# Side-chain replacements in a minibinder for Sigma-70 region 2

The target is Sigma-70 region 2 from Eubacteriales.

Target sequence: MANDTIDLEELYRSYFPKIYNFFFYKLLHREDAEDLTAKTFLKIAEHLHTYHSEKAKAGTWAWRIAENTLIDFYRTQKRHLSTDDEQEALAQALSVSFDEQYEQIASPKRRALYAALRQLPERDRMLVCYKYLLGWSYHEIAEKLQINESTLASALQRAKEKLRKYLKDTQF

Starting binder: DDDEEELEEIESLARQLRRASRAYRRARSRRERRRARRRLERLLGRAVSLDVALRFRIPDSEEGEEIYERDFGVDDPLFRELIE

The predicted pose of the binder on its target:
Amino acid sequence: MANDTIDLEELYRSYFPKIYNFFFYKLLHREDAEDLTAKTFLKIAEHLHTYHSEKAKAGTWAWRIAENTLIDFYRTQKRHLSTDDEQEALAQALSVSFDEQYEQIASPKRRALYAALRQLPERDRMLVCYKYLLGWSYHEIAEKLQINESTLASALQRAKEKLRKYLKDTQF
Amino acid sequence: DDDEEELEEIESLARQLRRASRAYRRARSRRERRRARRRLERLLGRAVSLDVALRFRIPDSEEGEEIYERDFGVDDPLFRELIE
Repeated sequence: MANDTIDLEELYRSYFPKIYNFFFYKLLHREDAEDLTAKTFLKIAEHLHTYHSEKAKAGTWAWRIAENTLIDFYRTQKRHLSTDDEQEALAQALSVSFDEQYEQIASPKRRALYAALRQLPERDRMLVCYKYLLGWSYHEIAEKLQINESTLASALQRAKEKLRKYLKDTQF
Repeated sequence: DDDEEELEEIESLARQLRRASRAYRRARSRRERRRARRRLERLLGRAVSLDVALRFRIPDSEEGEEIYERDFGVDDPLFRELIE
């Protein structure tokens, strides 16, 4: 019987870029994305002994830990702030951190993409990220957002056209 | 050069992560497990910070763009959809 224990280092190398980008695209804040990425892999390390390859692929299992880490982060943020100030403080933190991440991105092509993503309404940005950055199917996105697939397809097409317009204005 | 030093440090951190994870799994006492956990936490924080700094600081060179796109190619499908 094969031993299905997997090394933390192997999981880190395989999934670090995707997990970091998941947090970064959700938060648009480099330091928070780094912190949650490190927390996710620490949780992975702590629970490696419970992983069963017969029950789930390593990526699916690691992804669930990342999603739960993000939920905990949002729950913590809401508990530290008053109702009105909570919304404004979070918006300000995301705005400042997004500009910082935008300026620190090395590739001009990626800087232009992140600038275009910033210009999208939040809902359009989330649709594009779920579909094209996280690789979700129309069905999965439609279920998560509780909209039908034809409405989703139309919204995605409009969001992509907005991105193309923004990218032409900023030049690649 | 600075990029080569950071790549070498990441390789060393990978070896240290393997050892620390192994120590955590093999810990026989709560004290040993806490010590291994603190080491894992420190190593992971450093590894993530270095990986992000390296990949976001590799700038307008052709080699830097190839490394970034290879390792962060999660947005390649979006680029393909936008550039036809």

All structures here, and all verdicts on whether a replacement strengthens, weakens or preserves binding, are computed rather than measured.

## 1. V48Y

The starting design is our first parent, the best design so far against which a variant is compared. Its V48, in helix 2, nestles among target Y12, F16, E34, T37 and A38. With V48Y, the predicted complex appears far less stable than the parent's. The model cannot place this binder reliably, so there are no new contacts to read. A spot that suits valine probably has no room for tyrosine's ring. We keep valine.

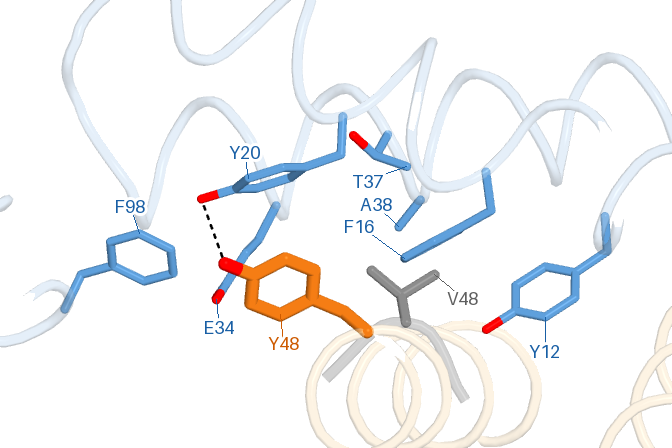
V48Y with target Y12, F16, E34, T37 and A38, showing the old side chain in gray, the new one in orange and target residues in blue. The close-ups each come from a single predicted structure, whose polar contacts are dashed; only those that persist from model to model count as bonds in the text.

## 2. Y24W

Binder Y24, in helix 1, lies against target E46. If you make Y24W, predicted binding goes down. Tryptophan meets the same glutamate, so the contacts do not explain the loss. Tyrosine stays.

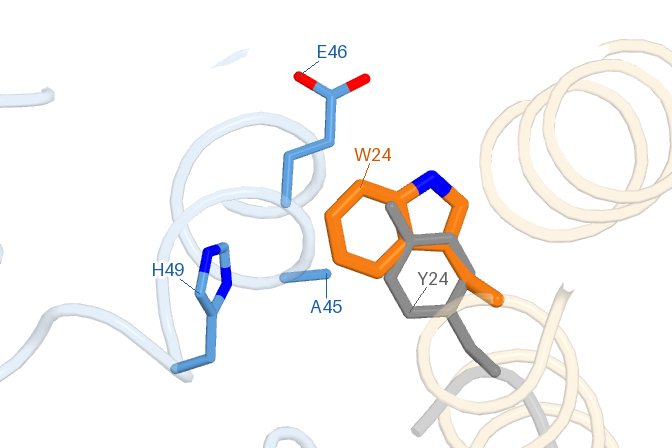
Y24W beside target A45, E46 and H49.

## 3. S21M

Binder S21, also in helix 1, touches target L8. Following S21M, predicted affinity is about the same as the parent's. Methionine reaches target A45 instead, while binder A14 loses contact with target E9 and binder R18 loses its salt bridge to target D7. The new hydrophobic contact may simply offset those losses. The parent is unchanged.

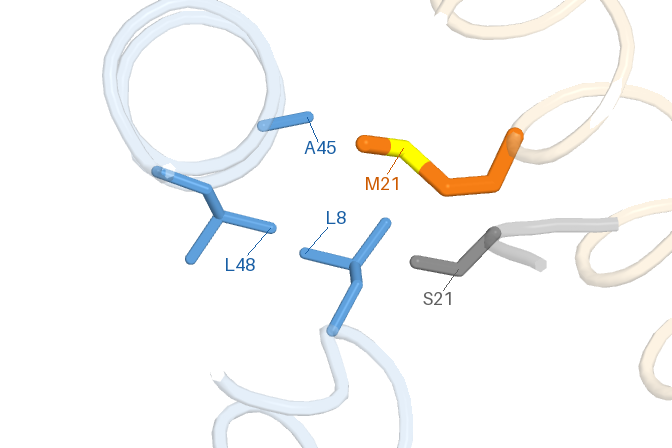
S21M with target L8, A45 and L48.

## 4. R57Y

Binder R57, in helix 2, only grazes target A106. Variant R57Y is predicted to be affinity-preserving. Tyrosine finds no lasting partner on the target, and the arginine probably had little to lose. We keep R57.

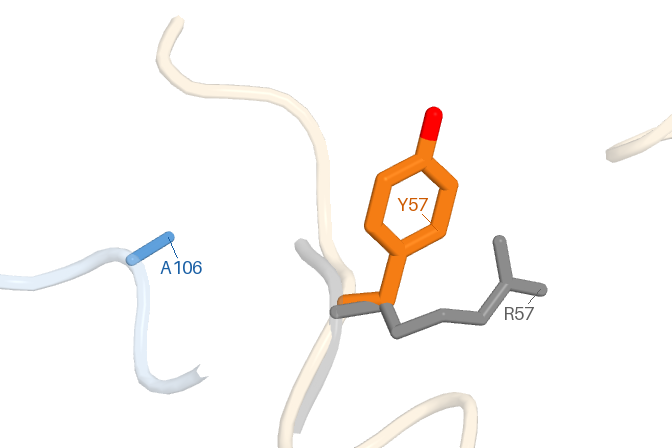
R57Y near target A106.

## 5. I83Y

Binder I83, near the end of helix 3, has no consistent contact with the target. Carrying I83Y, the modelled complex appears more stable than the parent's. Tyrosine reaches target L167, although binder L82 loses a backbone hydrogen bond to target R164. The longer aromatic side chain likely covers hydrophobic surface that isoleucine leaves open. This variant becomes the parent.

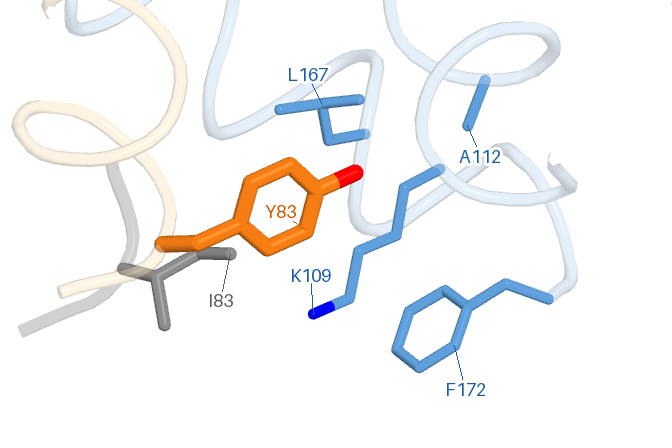
I83Y among target K109, A112, L167 and F172.

## 6. D60E

Binder D60 sits in the loop between helices 2 and 3, brushing target S107 and K109. If you make D60E, predicted binding stays about where it was. Glutamate keeps the negative charge but makes no persistent contact, so the extra length seems to offer nothing. Aspartate stays.

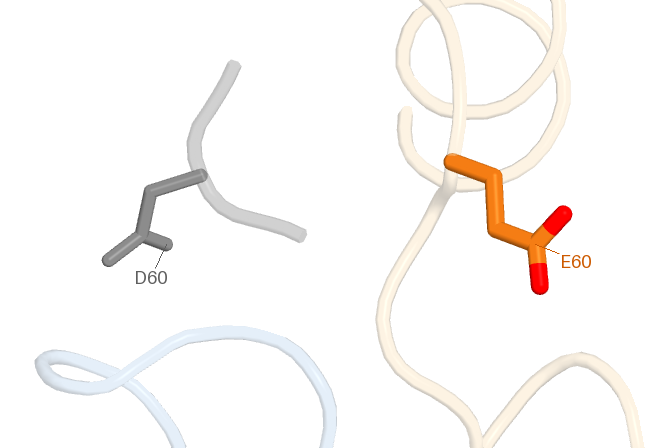
D60E with the old binder laid onto the new pose and no target residue close enough to draw.

## 7. L17F

Binder L17, in helix 1, makes glancing contact with target L8. After L17F, predicted affinity falls far below the parent's. Phenylalanine presses against target L8, E9 and Y12, and binder F56 picks up target Y102, but binder A14 loses target E9. The rigid ring may wedge helix 1 out of its preferred position, a reminder that touching more residues need not mean fitting better. We keep leucine.

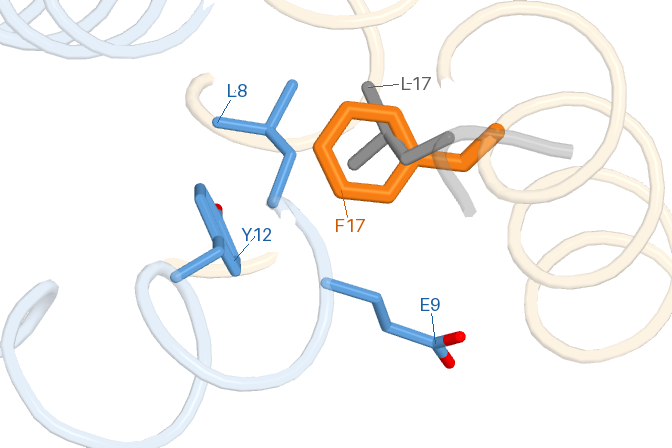
L17F against target L8, E9 and Y12.

## 8. R57K

We return to binder R57 in helix 2, with its faint contact to target A106. Variant R57K is classed as affinity-preserving in the prediction. Lysine skims the same alanine. Since tyrosine is tolerated too, neither the charge nor the shape seems to matter much here. The parent stands.

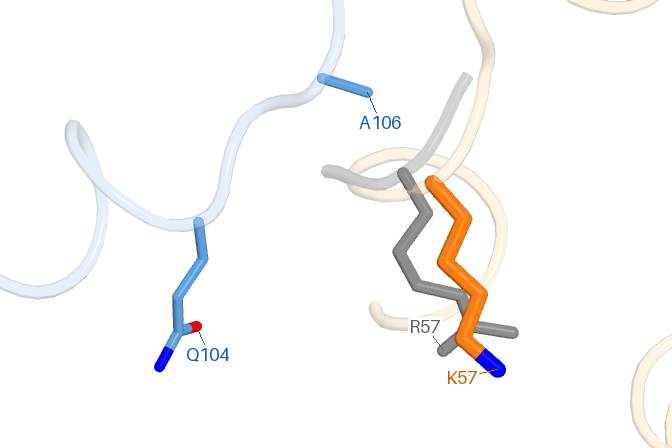
R57K near target Q104 and A106.

## 9. D51M

Binder D51, in helix 2, hydrogen-bonds to target Y12 and rests against both Y12 and F16. With D51M, the computed complex appears less stable than the parent's. Methionine leaves Y12 and lies along target F16, P17 and Y20. Elsewhere, binder E11 gains a salt bridge to target R13, and binder D75 a hydrogen bond to target Y25. These gains apparently cannot replace aspartate's hydrogen bond to the tyrosine, so D51 stays.

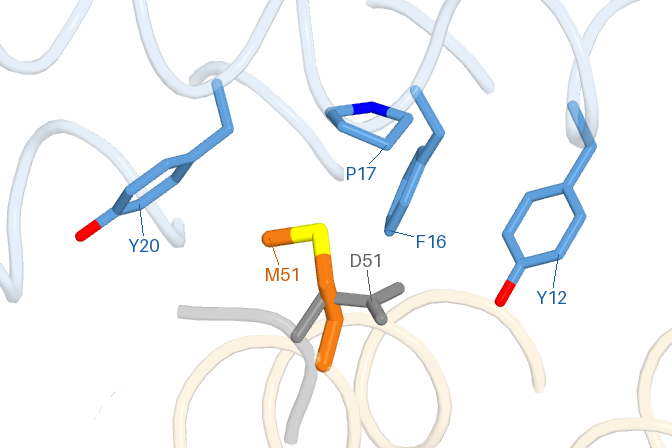
D51M with target Y12, F16, P17 and Y20.

## 10. I58Y

Binder I58, in the loop after helix 2, lightly touches target A106 and S107. Make I58Y, and binding is expected to hold roughly steady. The tyrosine does not settle against the target, suggesting that the added bulk goes unused. We keep isoleucine.

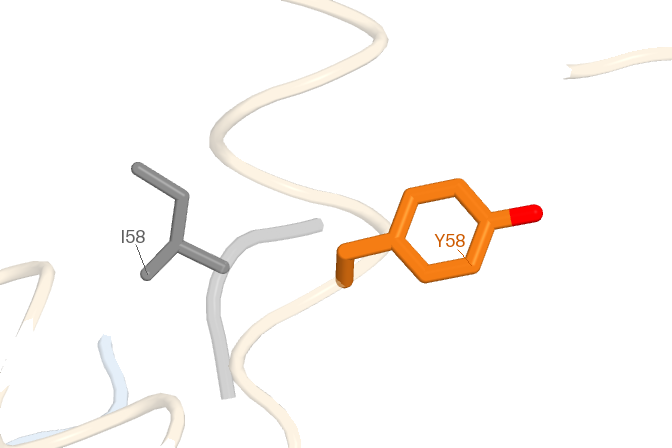
I58Y with the old binder superimposed on the new pose and no target residue near enough to show.

## 11. L44M

Binder L44, in helix 2, fits against target Y12, F41 and L42. Following L44M, predicted affinity drops sharply relative to the parent. Methionine keeps target Y12 and F41 and reaches L8 and A38, but loses L42. Both side chains are hydrophobic, so shape is the likely issue: a long, flexible chain may fill this site less snugly than a branched one. Leucine stays.

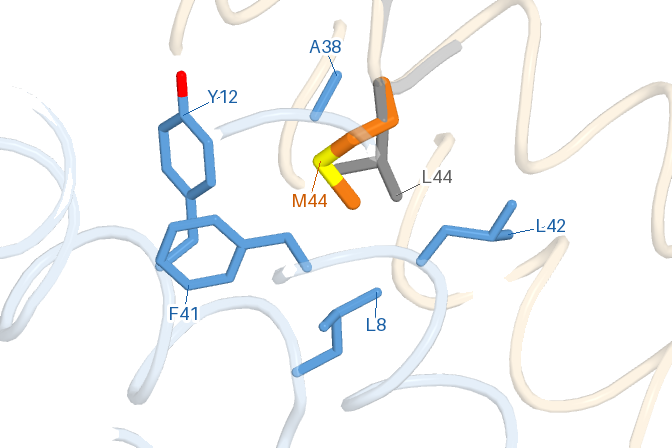
L44M among target L8, Y12, A38, F41 and L42.

## 12. F79V

Binder F79, in helix 3, lies across target K109, R110 and L113. Variant F79V comes out as affinity-preserving in the model. Valine retains only a slight contact with target L113, while binder F72 gains a backbone hydrogen bond to target N21. That bond may compensate, or the ring may contribute less than its contacts suggest. The parent keeps F79.

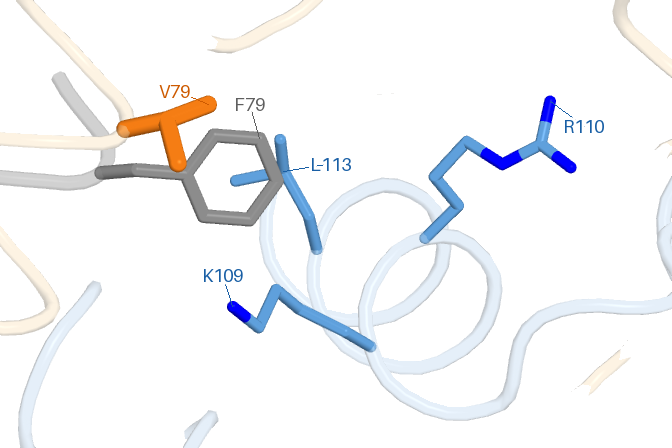
F79V beside target K109, R110 and L113.

## 13. R25S

Binder R25, in helix 1, has marginal contacts with target N3, I6, L48 and H49. Carrying R25S, the predicted complex appears about as stable as the parent's. Serine falls short of the target, and binder R18 loses its salt bridge to target E9. Neither the arginine's contacts nor that bridge seems essential. R25 remains.

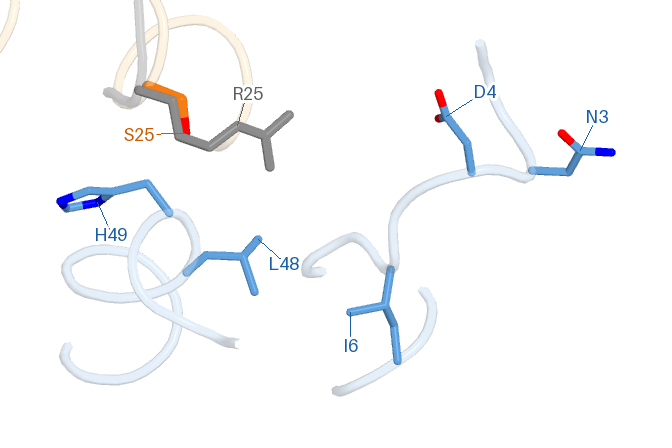
R25S near target N3, I6, L48 and H49.

## 14. L44I

Back in helix 2, binder L44 still meets target Y12, F41 and L42. If you make L44I, modelled binding stays essentially level. Isoleucine trades target Y12 for A38 while holding F41 and L42, and binder R18 gains contact with target E9. Leucine and isoleucine are both branched and both touch L42, which may be what separates them from methionine. We stay with leucine.

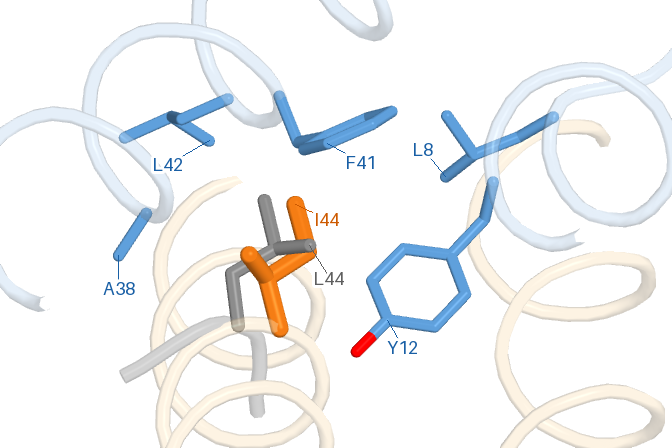
L44I among target L8, Y12, A38, F41 and L42.

## 15. L82V

Binder L82, in helix 3, sits against target K160, L163 and L167. After L82V, predicted affinity decreases from the parent's. Valine holds the target leucines but no longer reaches K160. Binder Y83 gains contact with target K109 and a hydrogen bond to its backbone, apparently too little to compensate. Leucine's extra reach probably fills the site better, and we keep it.

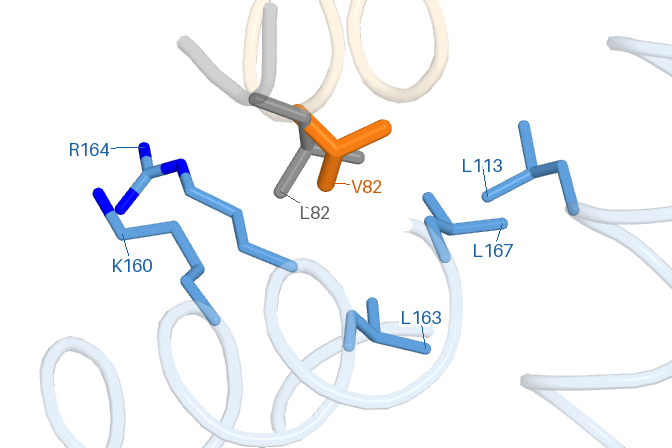
L82V with target L113, K160, L163, R164 and L167.

## 16. A14I

Binder A14, in helix 1, touches target E9. Variant A14I is predicted to be affinity-enhancing. Isoleucine contacts target E9, Y12 and R13, and binder L17 now reaches Y12 as well. Salt bridges also form from binder E11 to target R13 and from binder D60 to target R110. The larger side chain likely fills space that alanine leaves empty, seating helix 1 more firmly. This variant becomes the parent.

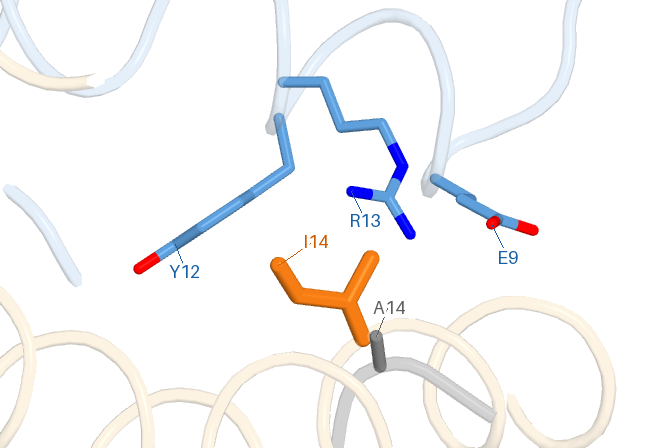
A14I against target E9, Y12 and R13.

## 17. F72Y

Binder F72, in helix 3, rests on target F16 and P17. With F72Y, the modelled complex appears about as stable as the parent's. Tyrosine keeps F16 but loses P17. Binder R55 gains a backbone hydrogen bond to target R110, though their positive charges also come close. Binder D60 loses its salt bridge to R110, and binder P77 loses target Y132. The contacts do not clearly explain why these shifts balance out. Phenylalanine stays.

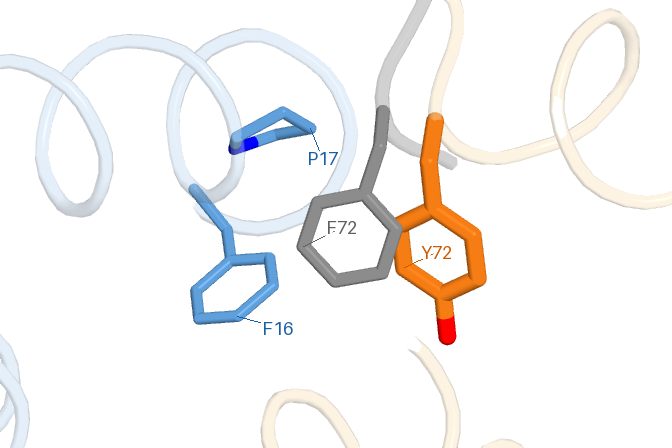
F72Y beside target F16 and P17.

## What the target wants

The best design carries I83Y and A14I. It is predicted to bind better than the starting design, with a confidently modelled interface.

Final binder: DDDEEELEEIESLIRQLRRASRAYRRARSRRERRRARRRLERLLGRAVSLDVALRFRIPDSEEGEEIYERDFGVDDPLFRELYE

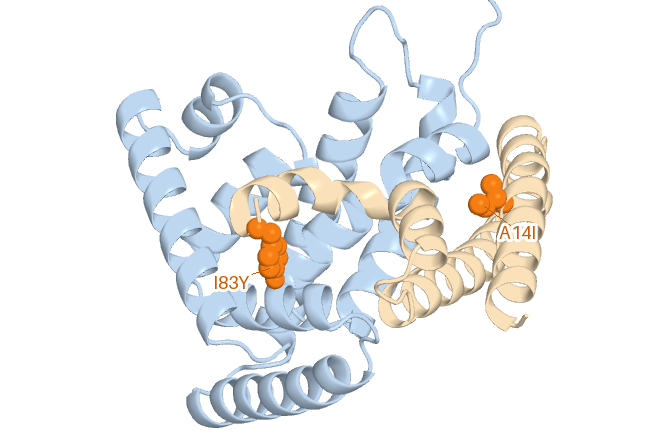
The whole final complex, with the target in pale blue, the binder in pale orange and the side chains that differ from the start as orange spheres.

The predictions favor a close fit between binder helix 2 and the target surface around Y12, F16, F41 and L42. They prefer a compact valine at binder position 48, a branched leucine or isoleucine at 44, and an aspartate at 51 that can hydrogen-bond to target Y12. Binder V52 and F56 extend this interface, though neither is varied here.

In binder helix 1, the models favor isoleucine at 14 against target E9, Y12 and R13, leucine at 17, and tyrosine over tryptophan at 24. In helix 3, they favor leucine at 82 against target L163 and L167, with tyrosine at 83 reaching target K109 and L167. Both predicted gains come from enlarging a side chain that had little or no contact but had target surface within reach.

Binder positions 21, 25, 57, 58, 60, 72 and 79 tolerate the replacements tried, with no clear predicted benefit. The predictions argue most strongly against tyrosine at 48, phenylalanine at 17 and methionine at 44, and also against replacing the polar contact at 51 with methionine or shortening 82 to valine.